A lysine on one of the target's β-strands stood out at this site: in the starting model, backbone groups along a loop of the binder gathered around it to make hydrogen bonds. The target was a DUF3592 domain-containing protein from Coprobacillaceae, and the binder was a nanobody. Every structure and outcome described here was computed, and none was checked by experiment.

Target: MTETTGSIINIVNTGQVITLTVKYIVDHHVYSFKEEAVLKPARQLLLFKSKRKVPVLGTLRVGQEVTVYYDEKHPSTAYLKDNAR

Starting nanobody: QLQLVESGGGLVQAGGSLRLSCTASGSIFAMGWFRQGPGKEREFVAYIYWIGGRTYYADSVKGRFTISRDNAKNTLYLQMNSLKSEDTAVYYCAAYSMEEGDDLVWGKGTRVTVSS

Here is the predicted structure of the unmutated complex.
């Protein structure tokens, strides 16, 4: 697996699932994939506990640059770095 | 629809400099330059990620060419220094759109001729 820089081009939030569409460049060719954003419990500053979940990648926005791992033999096979607990 | 307007090509003596410009109409994920010399296939020169500004260069131009952009003007630049006769080519602006789809969008090209 090799890394490159990609960009989030679309975010679809169904309330339970956040799906990211990511574009990236390998050898001057453009590729894309869709990946579900992994969520984690929100942190608390005080004793009041929140049950909300937030993406492990942080606040997501269209245009955000992300690190992409891809298969050199099949560059369309790819996933996001750090989209894990 | 994303459109690209290029300028800045011309005739220059070896060792000289030129600056190419390309203005885009639309949302950009990345932009870059390709070139096609006489009797050759189109080859990569450089590209830049639009928001973060990360740059990539072909080995043949590293240290001589600098790619940059002005996000406010939606304009891509290529500063070409220490030009060689081998740099003679039609230079094409290319854009990677934020829209879904995998196609590059190409400019019309601007001719650069480097004379001895």
């Amino acid at each position: 697996m090799t890394e490159t820089t990609g960009s989030i081009i679309n975010i679809v939030n169904t309330g339970q699932v956040i799906t990211l569409t990511v574009k990236y460049i390998v050898d001057h060719h453009v590729y894309s994939f869709k990946e579900e954003a992994v969520l984690k419990p929100a942190r608390q500053l005080l004793l009041f506990k929140s049950k909300r979940k937030v993406p492990v990648l942080g606040t997501l926005r269209v245009g955000q640059e992300v690190t992409v791992y891809y298969d050199e033999k099949h560059p369309s096979t790819a996933y996001l770095k750090d989209n894990a607990r | 629809q994303l459109q690209l307007v290029e300028s800045g090509g011309g005739l220059v003596q070896a060792g000289g400099s030129l600056r190419l410009s390309c203005t885009a109409s639309g949302s950009i994920f990345a932009m870059g330059w390709f070139r096609q010399g006489p009797g050759k296939e189109r080859e990569f020169v450089a590209y830049i990620y639009w928001i973060g500004g990360r740059t990539y260069y072909a080995d043949s131009v590293k240290g001589r060419f600098t790619i940059s952009r002005d996000n406010a003007k939606n304009t891509l630049y290529l500063q070409m220094n220490s030009l060689k006769s081998e740099d003679t080519a039609v230079y094409y602006c290319a854009a990677y759109s934020m829209e879904e789809g995998d196609d590059l969008v190409w400019g019309k090209g601007t001719r650069v001729t480097v004379s001895s």

Numbering runs sequentially along each chain and follows no antibody scheme. The lysine was target K23, held by the backbones of binder S97, E99 and G101. Nearby, binder F29, Y47, Y49 and Y96 surrounded target I25, while binder F34 and F44 met target H28. This design served as the first lead.

Trial 1, E100R, left the modelled interface about as good as before. The binder's glutamate had rested against target I9 and formed a salt bridge with target K34, whereas arginine found no lasting partner. Binder R54 picked up a contact with target T5, so the salt bridge was perhaps dispensable or its loss offset. The change was not kept.

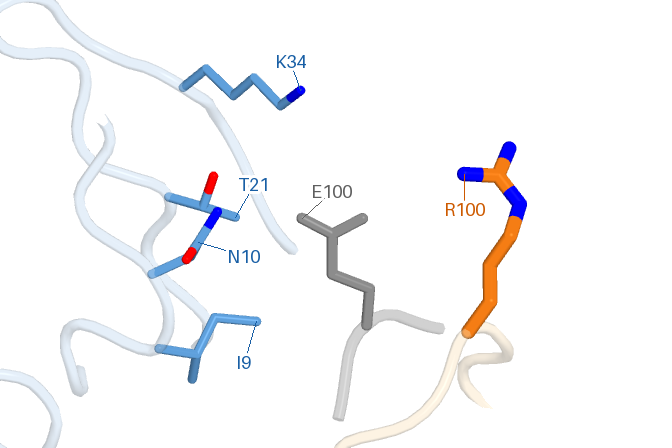
E100R near target I9, N10, T21 and K34, with the old side chain in gray, the new one in orange and target residues in blue. Only one of the repeated predictions is pictured each time, with dashes for its possible hydrogen bonds; only those that persist from model to model count as bonds in the text.

Trial 2, I51A, was favored by the calculation. Isoleucine had leaned on target G63. Alanine instead sat against target E65 and hydrogen-bonded to it through its own backbone, while binder Y49 gained a bond to the backbone of target I25. A smaller side chain probably let the loop settle closer to E65. This variant became the current lead.

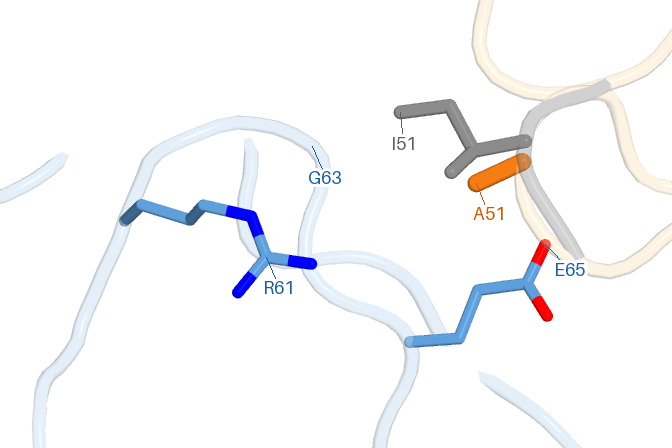
I51A beside target R61, G63 and E65.

In trial 3, Y47F decreased predicted affinity. Either ring touched target I25, so the local contacts did not explain why the hydroxyl mattered. The bond from binder A51 to target E65 disappeared, suggesting an indirect effect. Y47 stayed.

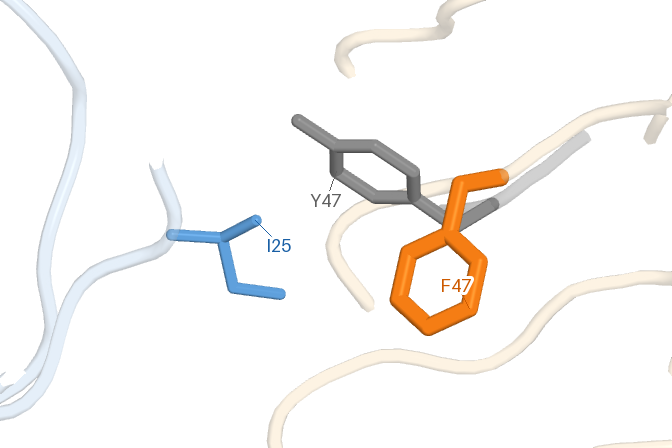
Y47F next to target I25.

With F29L in trial 4, the modelled interface deteriorated. Phenylalanine had spanned target S7, K23, I25 and V30, but leucine reached only S7 and K23, and binder A51 again lost its bond to target E65. Leucine seemed too small to cover the hydrophobic patch, and it was dropped.

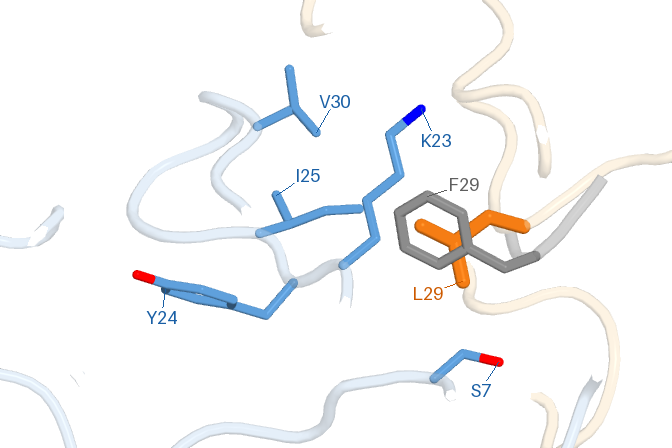
F29L among target S7, K23, Y24, I25 and V30.

Trial 5, D102V, increased predicted affinity. Aspartate had only grazed target V30. With valine, the backbone at this position bonded to target K23, taking over from binder G101. Binder E100 gained a hydrogen bond to target T21 and binder Y49 reached target G6, although binder Y96 lost its bond to the backbone of target H28. The benefit probably came from a reseated loop more than from valine's own packing. V102 joined A51 in the current lead.

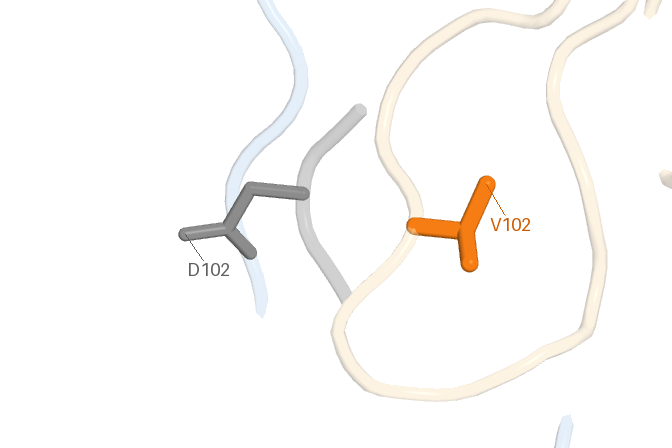
D102V with the old binder laid onto the new pose and no target residue close enough to be drawn.

Trial 6, E100T, was disfavored by the calculation. Glutamate had been making both the hydrogen bond to target T21 and the salt bridge to target K34. Threonine, shorter and uncharged, made neither and merely brushed target I9. The newly formed T21 bond may explain why replacing E100 cost more here than in trial 1. Glutamate was retained.

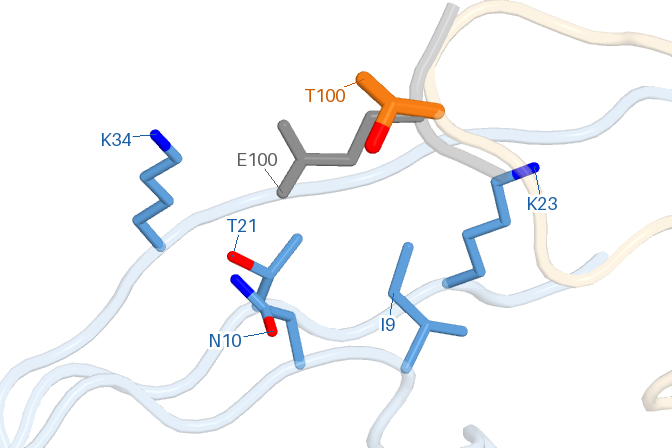
E100T with target I9, T21 and K34 nearby.

In trial 7, F29Y sharply decreased predicted affinity. Tyrosine touched the same target residues as phenylalanine, S7, K23 and I25, but binder Y49 lost its contact with target G6 and its bond to the I25 backbone. The added hydroxyl may have crowded a snug site and displaced its neighbors. F29 remained.

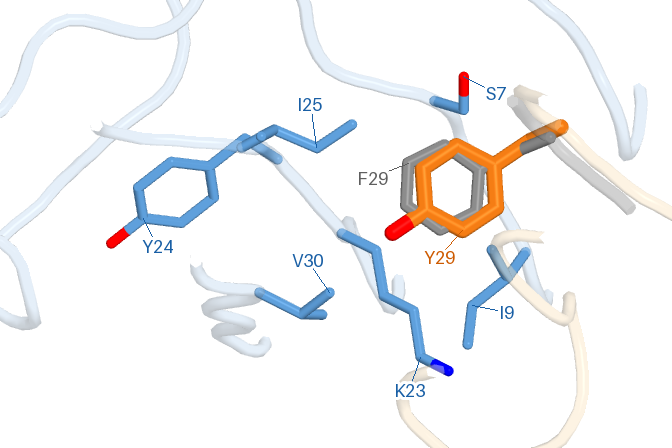
F29Y facing target S7, K23 and I25.

Trial 8, M98V, made the modelled interface deteriorate markedly. Both residues lay against target I9, yet the bonds from binder Y49 to target I25 and from binder A51 to target E65 vanished. Valine branches close to the backbone and may have shifted the binder where flexible methionine had not. The change was discarded.

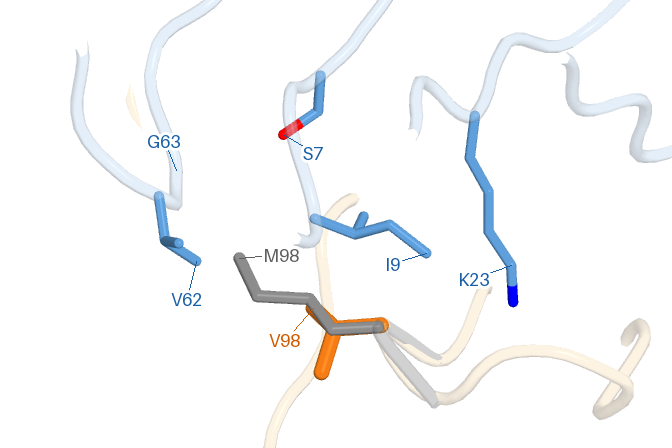
M98V near target S7, I9, K23, V62 and G63.

Trial 9, G52H, was strongly disfavored by the calculation. Glycine's backbone had hydrogen-bonded to target E65. Histidine touched E65 without that bond, and the neighboring bond from binder A51 went too. Binder Y96 regained its bond to target H28, evidently too little to compensate. This turn probably needed glycine's small size or backbone freedom, and the current lead kept it.

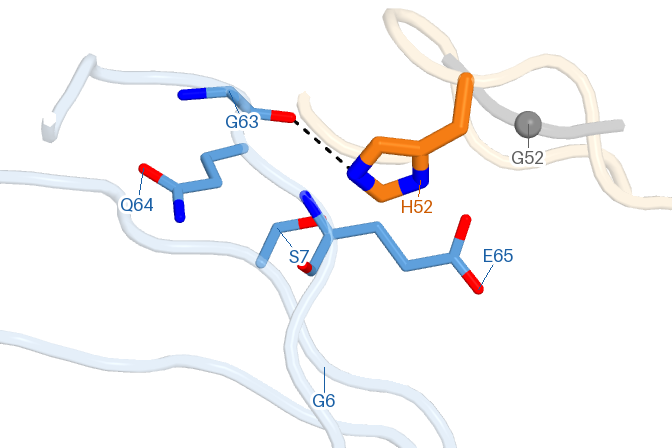
G52H beside target G63, Q64 and E65.

In trial 10, Y49F left predicted affinity essentially unchanged. Removing the hydroxyl removed the hydrogen bonds to the backbones of target T5 and I25, but the ring still lay against target T5, I25 and E65. Contact with target G6 also lapsed, as did binder E100's hold on target T21. Packing appeared to matter more than hydrogen bonding at position 49. The current lead stood.

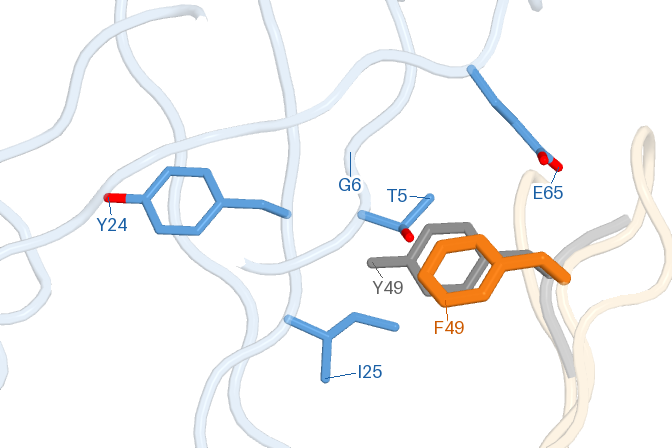
Y49F among target T5, G6, Y24, I25 and E65.

With Y49Q in trial 11, the modelled interface deteriorated severely. Glutamine only skimmed target T5 and I25, where tyrosine had been well seated. Binder F34 also came away from target H28, binder Y96 left target I25, and binder A51 lost its bond to target E65. A polar amide seemed a poor substitute for the ring's nonpolar surface, and it was not adopted.

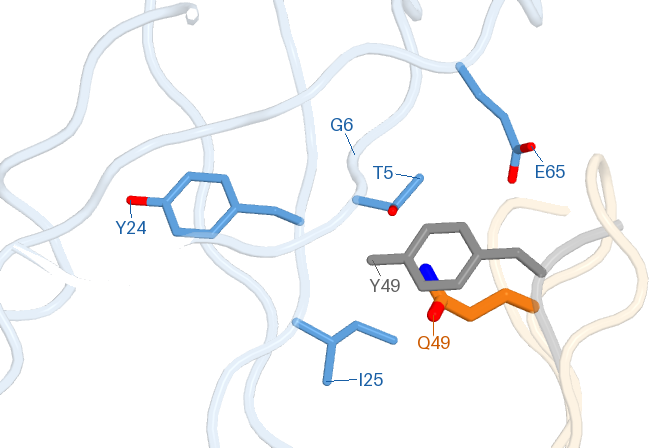
Y49Q facing target T5, G6, I25 and E65.

Trial 12, Y49I+S97D, greatly decreased predicted affinity. Isoleucine hardly reached target I25 and E65. Aspartate kept serine's backbone bond to target K23 and added a salt bridge to it, while binder G101 replaced V102 as a K23 partner. The bonds from binder A51 to target E65 and from binder E100 to target T21 broke. Lost packing at position 49 was a plausible cause, but neither change was tested alone. Both were dropped.

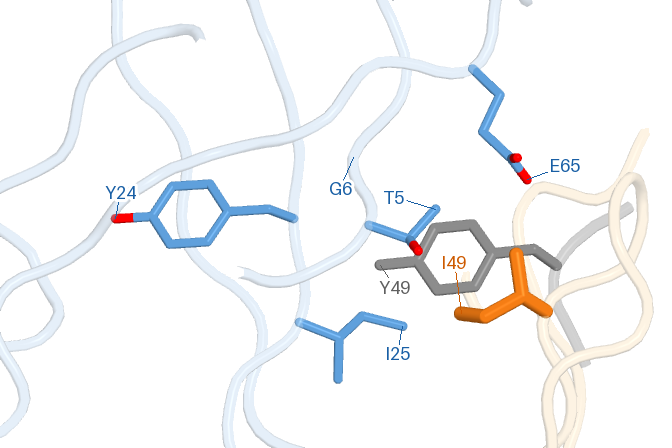
Y49I, from Y49I+S97D, near target T5, G6, I25 and E65.

Trial 13, L104I, improved the modelled interface. Leucine had lightly touched target H28, and isoleucine brushed target V30 as well. The different branching may have suited this edge of the hydrophobic patch, though such faint contacts explained little. I104 entered the current lead.

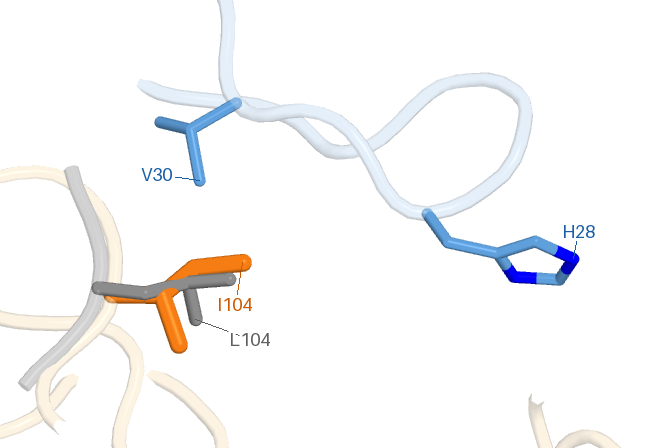
L104I next to target H28 and V30.

Trial 14, Y49M+S97T, was favored by the calculation. Methionine gave up tyrosine's hydrogen bonds and its contact with target I25 but still fitted against target T5, G6 and E65, consistent with a need for nonpolar reach. Threonine preserved the backbone bond to target K23, and binder D103 formed a salt bridge with that lysine. The credit could not be divided between the two changes, and both were carried forward.

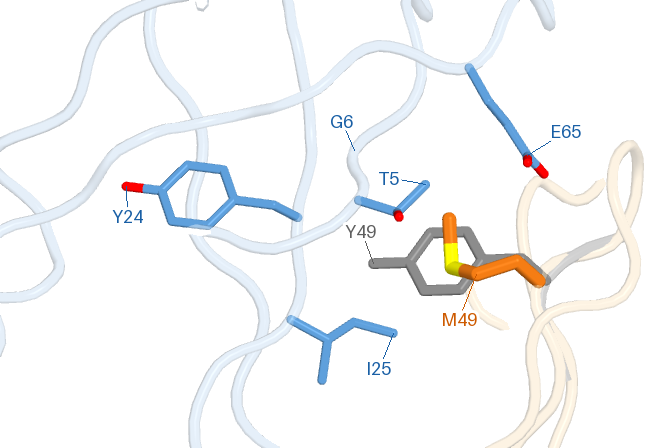
Y49M, from Y49M+S97T, near target T5, G6, I25 and E65.

In trial 15, Y96V decreased predicted affinity steeply. Tyrosine had covered target I25 and V30, whereas valine touched target K23 and V30 and let go of I25. Binder F34 lost target H28, and binder M49 lost target T5 and G6. The large ring probably helped seat the surrounding interface, and it stayed in the current lead.

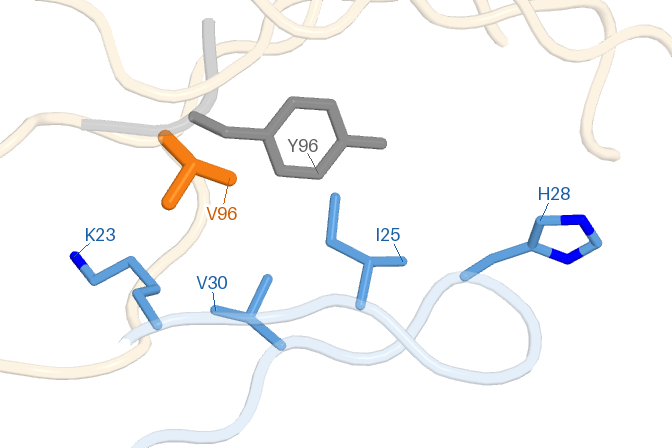
Y96V among target K23, I25, H28 and V30.

Trial 16, Y56Q+E100I, was neither favored nor disfavored by the calculation. Binder Y56 had only glanced off target T4 and T5, and glutamine made no consistent contact. Isoleucine traded glutamate's contact with target T21 and salt bridge with K34 for a light touch on target I9 and N10. E100 had no hydrogen bond to T21 in this lead, which may have made it easier to replace, although the two changes could also have offset each other. Neither was kept.

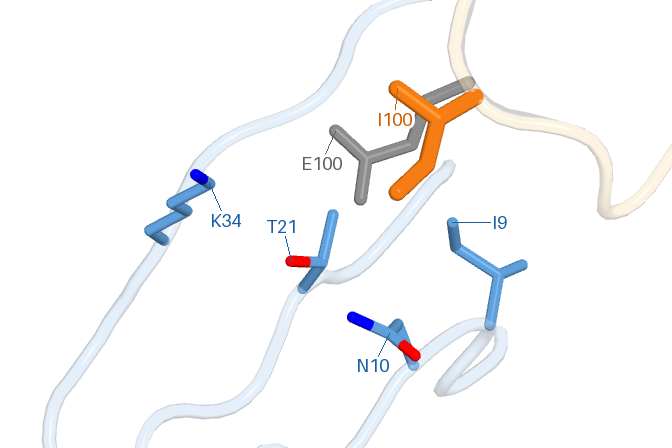
E100I, from Y56Q+E100I, beside target I9, N10, T21 and K34.

With A51T in trial 17, predicted affinity held about level. Threonine kept alanine's contact and backbone bond with target E65 and added a hydrogen bond to the backbone of target G63, while binder M98 reached target V62. These additions brought no clear benefit, so alanine remained.

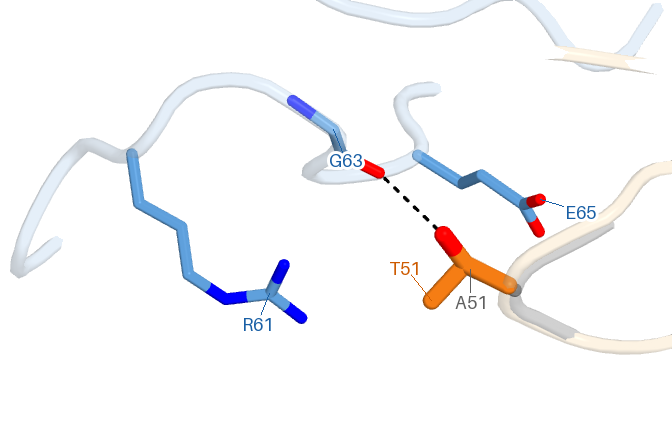
A51T near target R61, G63 and E65.

The best design overall came from trial 14 and carried Y49M+I51A+S97T+D102V+L104I. The calculation strongly favored it over the start, and its interface was predicted with confidence.

Final nanobody: QLQLVESGGGLVQAGGSLRLSCTASGSIFAMGWFRQGPGKEREFVAYIMWAGGRTYYADSVKGRFTISRDNAKNTLYLQMNSLKSEDTAVYYCAAYTMEEGVDIVWGKGTRVTVSS

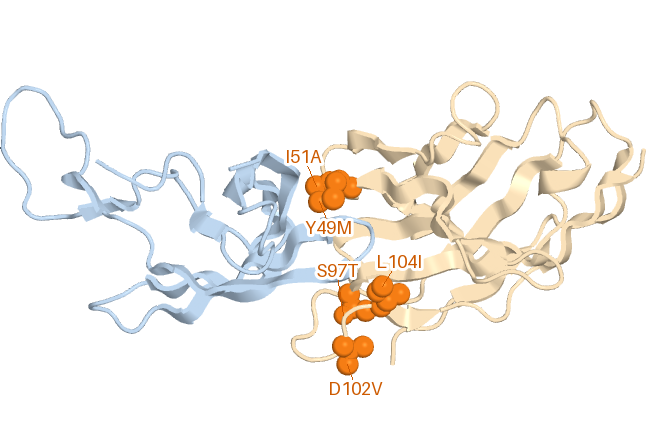
The whole final complex, with the target in pale blue, the binder in pale orange and side chains that differ from the start as orange spheres.

For this target, the predictions favored a binder that covered target I25 and V30 with aromatic rings: phenylalanine at binder position 29 and tyrosines at 47 and 96. Binder F34 and F44 lay against target H28, though neither was varied. Position 49 did best with a ring or a long nonpolar side chain, methionine having been tested only alongside T97. A small residue at 51 and glycine at 52 kept the binder's backbone bonded to target E65.

Around target K23, the preferred loop offered backbone hydrogen bonds from binder T97, E99 and V102 and a salt bridge from D103, with methionine at 98 and isoleucine at 104. Position 100 was more forgiving, except when its glutamate also bonded to target T21. The predictions argued against shrinking the rings at 29 or 96, adding a hydroxyl at 29 or removing the one at 47, and placing glutamine at 49, histidine at 52 or valine at 98. They also disfavored isoleucine at 49 paired with aspartate at 97.